The target is the phosphate starvation-inducible protein PhoH from Bacillales, possibly a single domain of it.

Target sequence: MKVAILDNGYSFHHRFFQMEEFAYMYDDVLQIRQLHTYDLSQYDTLIVNDRMSLLLLKRYQSYFIKFLQEGKRLVVFGEVLDNWLPGVYWENSEVNFSWWVKEHGDLPLTANNIDHPLYQYVCLSDMKWHYHGTFKVPEGAKSLVDTPDGRSIIYTDDVSYNGELVITTLDPIFHIGLGFIDQSKPFLHGMAKWLKKEVRERTS

Starting nanobody, numbered sequentially along the chain: QVQLQESGGGLVQPGGSLRLSCAASGTLIGESIMGWYRQAPGKERELVASISDTDIADYAESVEGRFTISRDNVKNTLYLQMNSLKPEDTAMYYCRDEFFFSWGQGTQVTVSS

Predicted starting complex, target first:
Amino acid sequence: MKVAILDNGYSFHHRFFQMEEFAYMYDDVLQIRQLHTYDLSQYDTLIVNDRMSLLLLKRYQSYFIKFLQEGKRLVVFGEVLDNWLPGVYWENSEVNFSWWVKEHGDLPLTANNIDHPLYQYVCLSDMKWHYHGTFKVPEGAKSLVDTPDGRSIIYTDDVSYNGELVITTLDPIFHIGLGFIDQSKPFLHGMAKWLKKEVRERTS
Amino acid sequence: QVQLQESGGGLVQPGGSLRLSCAASGTLIGESIMGWYRQAPGKERELVASISDTDIADYAESVEGRFTISRDNVKNTLYLQMNSLKPEDTAMYYCRDEFFFSWGQGTQVTVSS
């Protein structure tokens, strides 16, 4: 039962993977340009890092689909454009950073499905920093954080695929790798702890 | 404040060449990840070329071997050399700074027989 995370080779990815703080999050770092050379059957969870090249994600689309079809968990941070992951419907959002300096400023997000195990490790405030897009939540999938217009910034989906999709618009690794906003660390730690502690549910 | 300005578009015959430029201010393109996107009428905007902060370039299959992305860090300018142009390359071309998700205004490329 192993966790792999993808590396695109950007400088902030490199800096992130040099940090000991998050080394517990993954067992192996896989280079996306070489994805066809790895034995993915040994992994239970594959993490698609944030800010990956859309061109490379599209090139390897069939690998992500196959991973889900094999009953495994795909964890996705970030932008889904150009249909690189079918069944996911991204919409760009307006600029929403710096809301904290505005009069009566808030990022009006709502927690949903609060009994989900992730909420043992994070709270809503750990996810209220900013986002670049939203998802339409597929029928039967479970939104964890809602936008006011009924879309989501993080949801789980174990009904559309044989495996489980865990997907968020949040980009914590970009911010951590650049050293910008440390507020993304509580969220990424909570995600990592949840993913590493949770044993994949067996079909009974 | 990131500002991006594309130029170099125009009308060209099939098989011709164009070089697009994207002049940047408010960011250092040599320390960012940059992309060229295009949008044909009635279609969604698509990424056609990207260059990483370590000068690794990636291309869409539809343009690979014909287009070359590059940059001049002294002039703070991104380029797209487009060779062997085809009618299906007709689109509005945009540059984007992938760190800030900042777009330029676009430049029109029309390939017409």
């Amino acid at each position: 039962m192993k966790v792999a995370i993808l590396d695109n080779g950007y400088s902030f990815h490199h800096r992130f993977f040099q940090m000991e703080e998050f080394a517990y999050m993954y067992d192996d770092v896989l280079q996306i340009r070489q994805l066809h050379t790895y034995d993915l059957s040994q992994y239970d969870t594959l993490i698609v890092n944030d800010r990956m090249s859309l061109l490379l994600l599209k090139r390897y689309q069939s690998y992500f689909i196959k991973f889900l079809q094999e009953g495994k968990r795909l964890v996705v941070f970030g932008e889904v454009l150009d249909n690189w992951l079918p069944g996911v419907y991204w919409e760009n959002s307006e600029v929403n950073f710096s809301w904290w300096v505005k009069e009566h400023g808030d990022l009006p997000l709502t927690a949903n499905n609060i009994d989900h195990p992730l909420y043992q490790y994070v709270c809503l405030s750990d996810m209220k920093w900013h986002y670049h897009g939203t998802f339409k939540v597929p029928e039967g999938a479970k939104s964890l954080v809602d936008t006011p217009d009924g879309r989501s910034i993080i949801y789980t989906d174990d009904v559309s695929y044989n495996g489980e999709l865990v997907i968020t618009t949040l980009d914590p690794i970009f911010h951590i790798g650049l050293g910008f906003i440390d507020q993304s660390k509580p969220f990424l730690h909570g995600m990592a702890k949840w993913l590493k502690k949770e044993v994949r549910e067996r079909t009974s | 404040q990131v500002q991006l300005q594309e130029s170099g578009g125009g009308l060209v015959q099939p098989g011709g060449s164009l070089r697009l430029s994207c002049a940047a201010s408010g960011t250092l393109i040599g320390e960012s990840i940059m992309g060229w996107y295009r949008q044909a009428p009635g279609k969604e905007r698509e990424l056609v070329a990207s260059i990483s902060d370590t000068d690794i370039a990636d291309y869409a299959e539809s343009v690979e071997g014909r287009f070359t992305i590059s940059r001049d860090n002294v002039k703070n300018t991104l380029y797209l050399q487009m060779n062997s142009l085809k009618p299906e390359d007709t689109a509005m071309y945009y540059c984007r700074d992938e760190f800030f998700f900042s777009w330029g205004q676009g430049t029109q490329v029309t390939v017409s027989s």

All structures and binding outcomes here are computed, not measured.

## Design 1

The binder receives Ser52Gly/Phe101Leu, and the predicted outcome is little change in binding. In CDR2, Gly52 only grazes target Tyr10, against which the serine packed. In CDR3, Leu101 keeps the contact with target His132 but loses that with Arg51. The starting design remains the parent, the best so far and the basis for further changes.

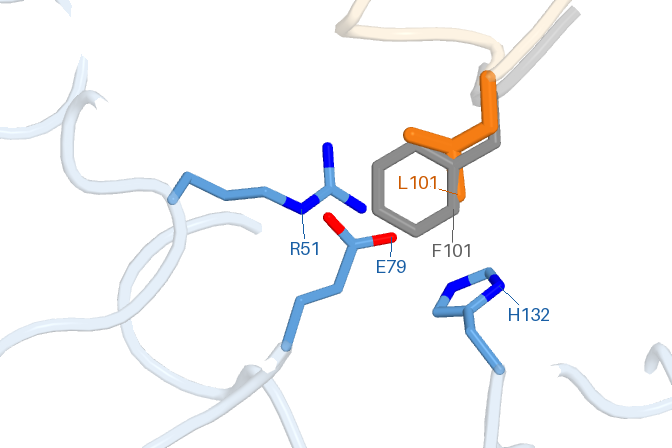
Phe101Leu near target Arg51, Glu79 and His132, with the old side chain gray, the new one orange and target residues blue. The close-ups each come from a single predicted structure, whose polar contacts are dashed; the discussion ignores those that don't recur across predictions.

## Design 2

Phe100Trp/Phe101Leu is expected to strengthen binding. Binder Phe100 had no stable contact, whereas the larger tryptophan reaches target Phe180. Leu101 here lies against both target Arg51 and His132, as the phenylalanine did. The added aromatic contact is a plausible source of the gain, and both changes are carried forward.

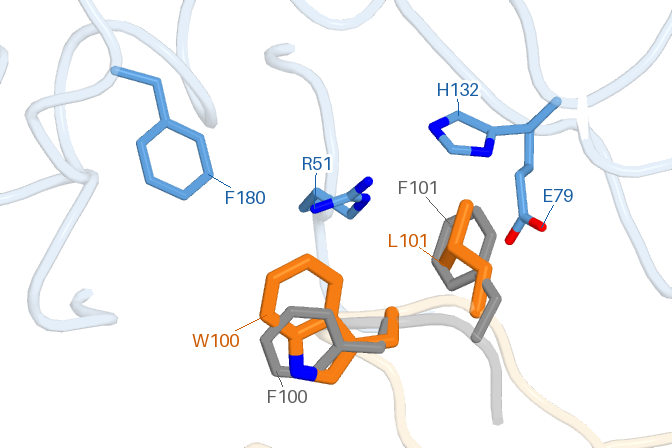
Phe100Trp/Phe101Leu with target Arg51, Glu79, His132 and Phe180.

## Design 3

Relative to the parent, Ile33Glu/Ser52Asn/Arg96Ser is predicted to bind far worse, and no reliable pose emerges. In the parent, CDR1 residue Ile33 rests on target Tyr10 and Phe12, Ser52 on Tyr10, and CDR3 residue Arg96 forms a salt bridge with target Glu79. Placing a charge beside aromatic rings and removing an ion pair could each be costly.

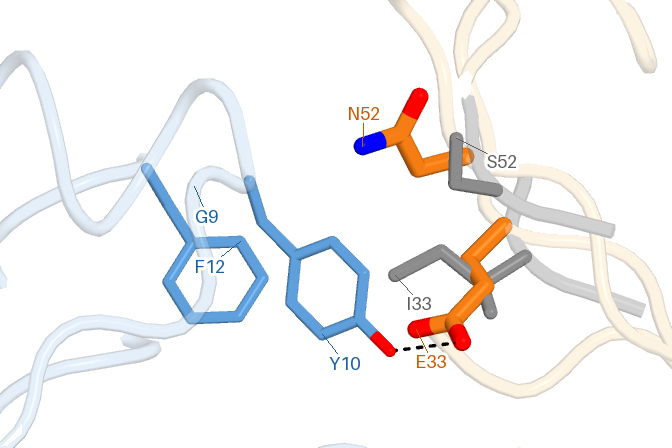
Ile33Glu/Ser52Asn beside target Gly9, Tyr10 and Phe12.

## Design 4

With Ser50Phe/Asp53His in CDR2, the computed outcome is a large decline, with no dependable placement of the binder. The parent's Asp53 hydrogen-bonds to the backbone and side chain of target Ser11, a role histidine may fill poorly. Binder Ser50 only brushes target Leu55, but phenylalanine might need more room than is available.

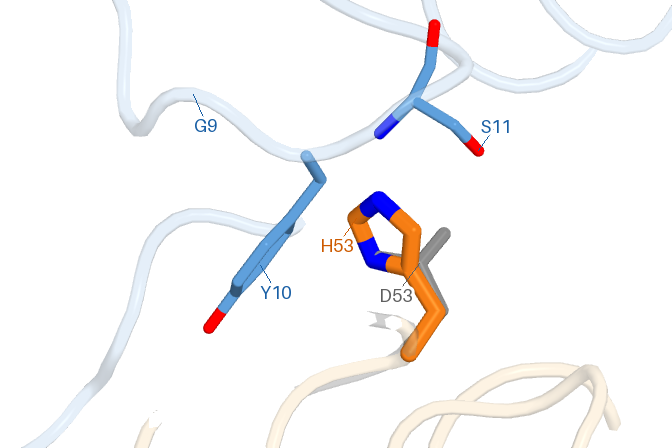
Asp53His overlaid on the parent's pose, near target Gly9, Tyr10 and Ser11.

## Design 5

Ile33Leu/Arg96Asn/Leu101Gln is expected to weaken binding greatly, and the pose is again uncertain. Neutral Asn96 cannot maintain the salt bridge to target Glu79. The other changes reshape the side chain against target Tyr10 and Phe12 and put a polar amide against Arg51 and His132, so the loss cannot be assigned to one position.

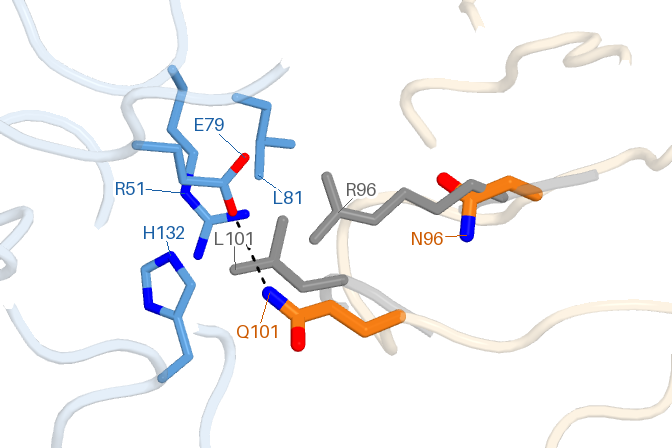
Arg96Asn/Leu101Gln with target Arg51, Glu79, Leu81 and His132.

## Design 6

Compared with the parent, Ile56Arg/Phe99Leu is predicted to bind better. In CDR2, Arg56 packs against target Arg33, which isoleucine scarcely reached. The charges are alike, but arginines can stack, and binder Asp58, already paired with Arg33, may offset the repulsion.

In CDR3, Leu99 gives up target Leu178 but retains Phe12, Phe174 and the backbone hydrogen bond to Arg51. Binder Trp100 now also reaches Phe174, perhaps because its neighbor is smaller. This design becomes the parent.

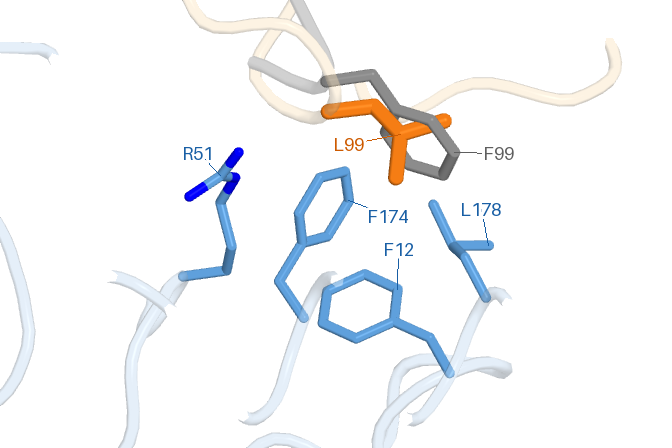
Phe99Leu among target Phe12, Arg51, Phe174 and Leu178.

## Design 7

The changes Arg56Trp/Tyr59Trp in CDR2 produce a large decline in predicted binding. Trp56 still lies against target Arg33, without the like charge, and Trp59 is as marginal to target Leu55 as the tyrosine was. These contacts do not explain the loss.

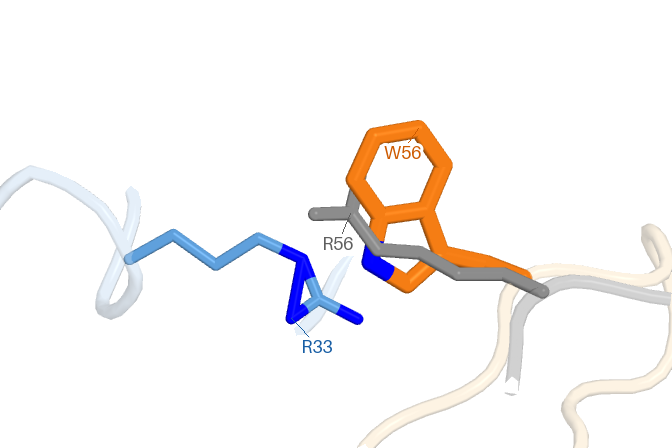
Arg56Trp next to target Arg33.

## Design 8

Asp53Asn/Asp58Asn is expected to make binding much weaker, and no trustworthy pose is found. Both changes preserve size while removing a negative charge. This suggests that charge matters in the binder's hydrogen bonds from Asp53 to target Ser11, its salt bridge from Asp58 to target Arg33, or both.

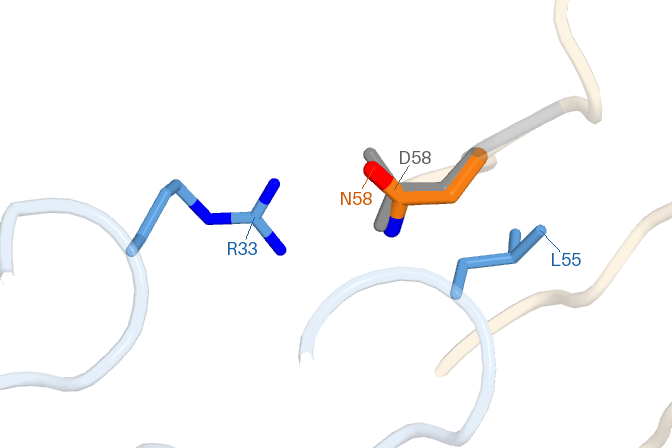
Asp58Asn superimposed on the parent's pose, with target Arg33 and Leu55.

## Design 9

Against the parent, Arg56Leu/Leu99Phe/Trp100Met is predicted to bind far worse. Leu56 hardly reaches target Arg33, while Phe99 regains target Leu178. Met100 makes no lasting contact, so the tryptophan's packing against target Phe174 and Phe180 disappears.

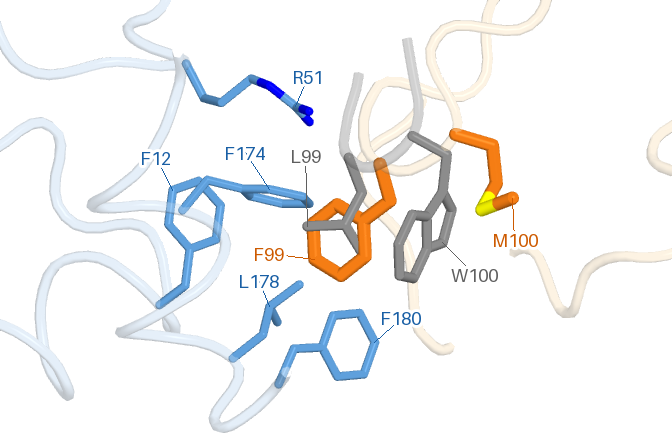
Leu99Phe/Trp100Met with target Phe12, Arg51, Phe174, Leu178 and Phe180.

## Design 10

With Arg56Leu/Leu99Phe alone, the modelled outcome is a decline, though a smaller one than in design 9. The binder again loses most contact with target Arg33 and regains Leu178. Because the two designs differ only at position 100, the comparison supports tryptophan over methionine there, probably for its broad aromatic surface.

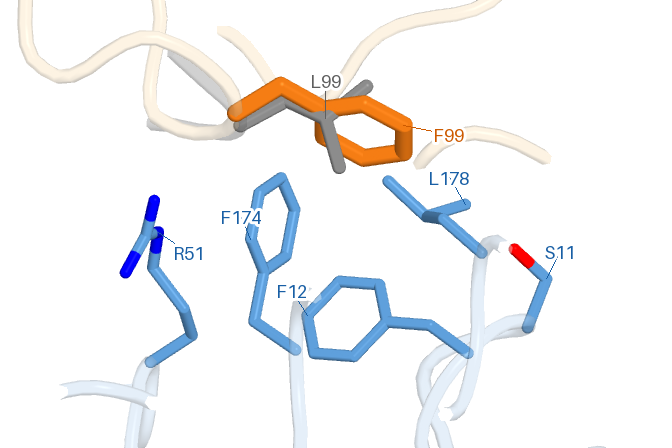
Leu99Phe near target Ser11, Phe12, Arg51, Phe174 and Leu178.

## Design 11

Ile33Met/Leu99Met is expected to weaken binding sharply. Met33 touches target Tyr10 and Phe12, whereas this parent's Ile33 touches only Tyr10, and Met99 adds target Leu178. Binder framework residue Glu44 loses its contact with target Asp82. The contacts offer no clear reason for so large a loss, and more packing evidently does not ensure a better prediction.

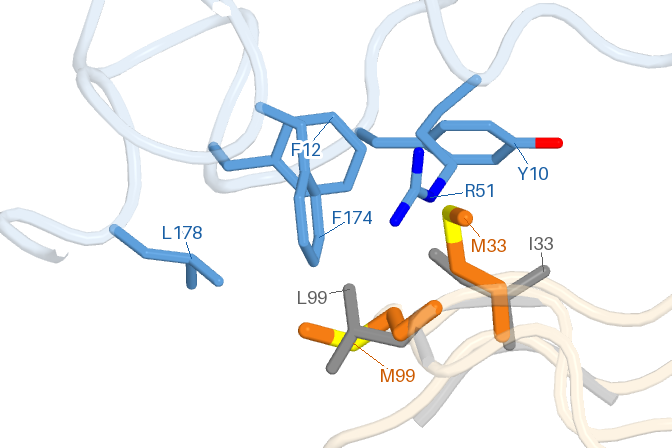
Ile33Met/Leu99Met with target Tyr10, Phe12, Arg51, Phe174 and Leu178.

## Design 12

Relative to the parent, Asp58Gly/Tyr59Arg/Leu101Phe has much poorer predicted binding. Gly58 forfeits the salt bridge to target Arg33, Arg59 stays at the fringe of target Leu55, and Phe101 adds target Glu79. In the binder framework, Tyr37 gains target Leu54 and Leu81, and Leu47 gains a backbone hydrogen bond to target Asp82, which binder Glu44 no longer touches. Losing an acid and adding a base near Arg33 may outweigh these gains.

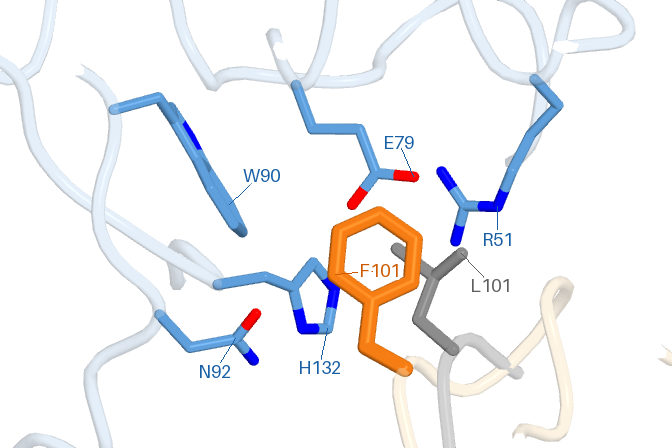
Leu101Phe among target Arg51, Glu79, Trp90, Asn92 and His132.

## Design 13

The binder receives Asp53Glu/Leu101Ile, and the computed outcome is a steep decline. Glu53 retains the hydrogen bonds to target Ser11, and Ile101 still meets target Arg51 and His132. However, binder Trp100 loses target Phe174. The longer acid or the β-branched isoleucine may shift the fit, although the contacts account poorly for the size of the effect.

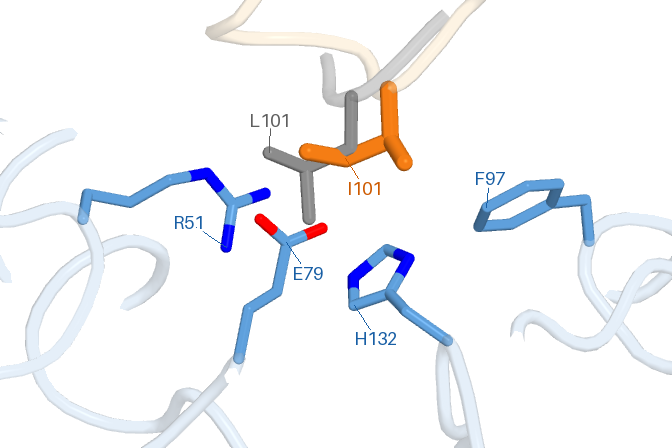
Leu101Ile with target Arg51, Glu79, Phe97 and His132.

## Design 14

Ile33Glu/Asp53Asn is expected to make binding far weaker. Glu33 stays against target Tyr10 and adds a hydrogen bond to it, but Asn53 no longer holds target Ser11. Binder Tyr37 gains target Leu54, while binder Glu44 loses target Asp82. As in design 8, an amide appears to be a poor substitute for Asp53, though Glu33 may share the cost.

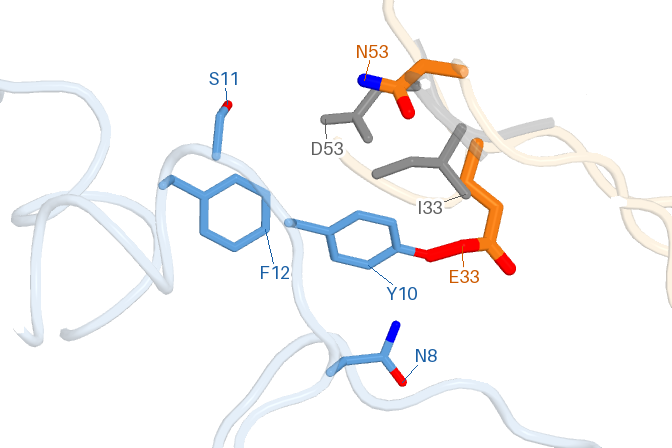
Ile33Glu/Asp53Asn beside target Asn8, Tyr10, Ser11 and Phe12.

## Design 15

Compared with the parent, Asp58Leu/Arg96Asn/Leu99Tyr is predicted to bind far worse and cannot be placed reliably. The changes remove the binder's salt-bridge partners for target Arg33 and Glu79. Tyr99 would also bring a hydroxyl to the nonpolar surface of target Phe12 and Phe174. Any of these could contribute.

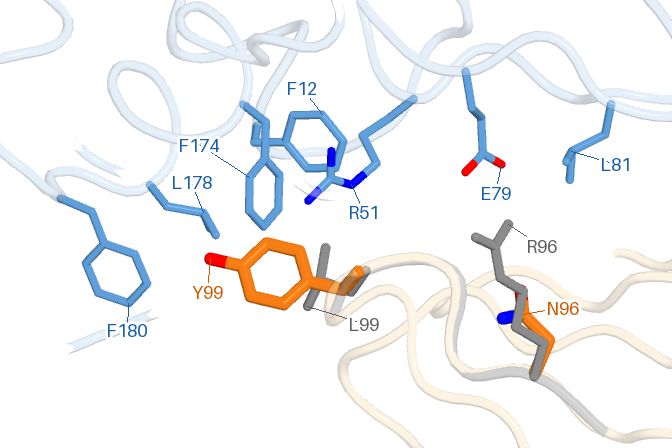
Arg96Asn/Leu99Tyr laid onto the parent's pose, with target Phe12, Arg51, Glu79, Phe174 and Leu178.

## Design 16

With Tyr59Lys/Leu101Phe, the predicted outcome is a large decline. Lys59 only skims target Leu55, as tyrosine did, and Phe101 keeps target Arg51 and His132, so the contacts leave the result unexplained. Every design replacing binder Tyr59 fares badly, which hints at a role in supporting CDR2, but none changes it alone.

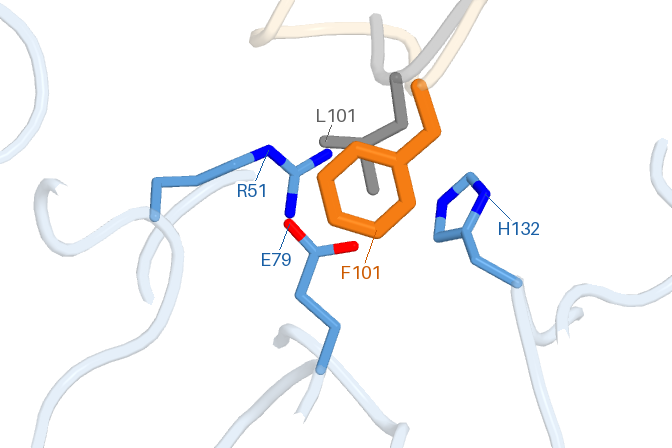
Leu101Phe near target Arg51, Glu79 and His132.

## Design 17

Ser52Ala/Ala57Ile/Leu99Met is expected to strengthen binding. Ala52 packs against target Tyr10, which this parent's serine only grazes, while Ile57 in CDR2, like the alanine, makes no stable contact. Met99 reaches target Leu178 and preserves Phe12, Phe174 and the backbone hydrogen bond to Arg51. Better nonpolar packing may explain the gain, but Met99 also occurs in design 11, so its effect seems to depend on the accompanying changes. All three are kept.

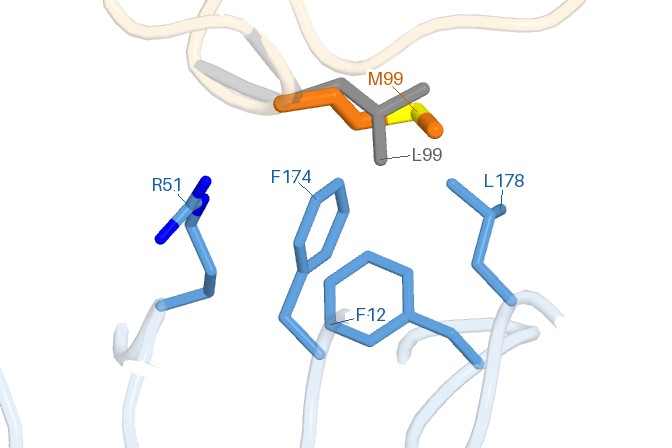
Leu99Met among target Phe12, Arg51, Phe174 and Leu178.

## Final design and target preferences

Design 17 is the best overall, with a confidently modelled interface and far better predicted binding than the start. It carries Ser52Ala/Ile56Arg/Ala57Ile/Phe99Met/Phe100Trp/Phe101Leu.

Final sequence: QVQLQESGGGLVQPGGSLRLSCAASGTLIGESIMGWYRQAPGKERELVASIADTDRIDYAESVEGRFTISRDNVKNTLYLQMNSLKPEDTAMYYCRDEMWLSWGQGTQVTVSS

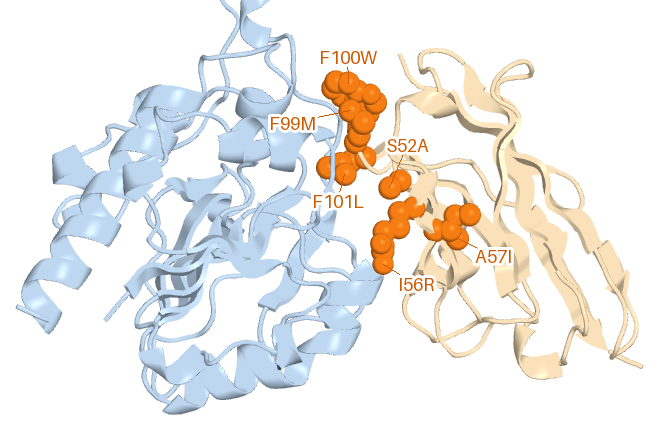
The final complex, with the target pale blue, the binder pale orange and side chains that differ from the start shown as orange spheres.

The predictions favor a binder that covers the hydrophobic patch formed by target Phe12, Phe174, Leu178 and Phe180. Tryptophan at binder position 100 has the most direct support. Beside it, methionine or leucine at 99 suits the patch while its backbone bonds to target Arg51, and Leu101 fits against target Arg51 and His132. Binder Ile33 and a small residue at 52 cover target Tyr10, and framework Leu47 rests on target Leu54 and Leu55.

The favored polar contacts are binder Asp53 with target Ser11, binder Asp58 with target Arg33, and binder Arg96 with target Glu79. Arginine at binder position 56 also suits Arg33 despite the like charge.

The predictions argue against removing those charged side chains, lengthening Asp53, trading Trp100 for methionine, or replacing Ile33 or Tyr59. Most of these preferences rest on combined changes, so the contribution of each position remains an inference.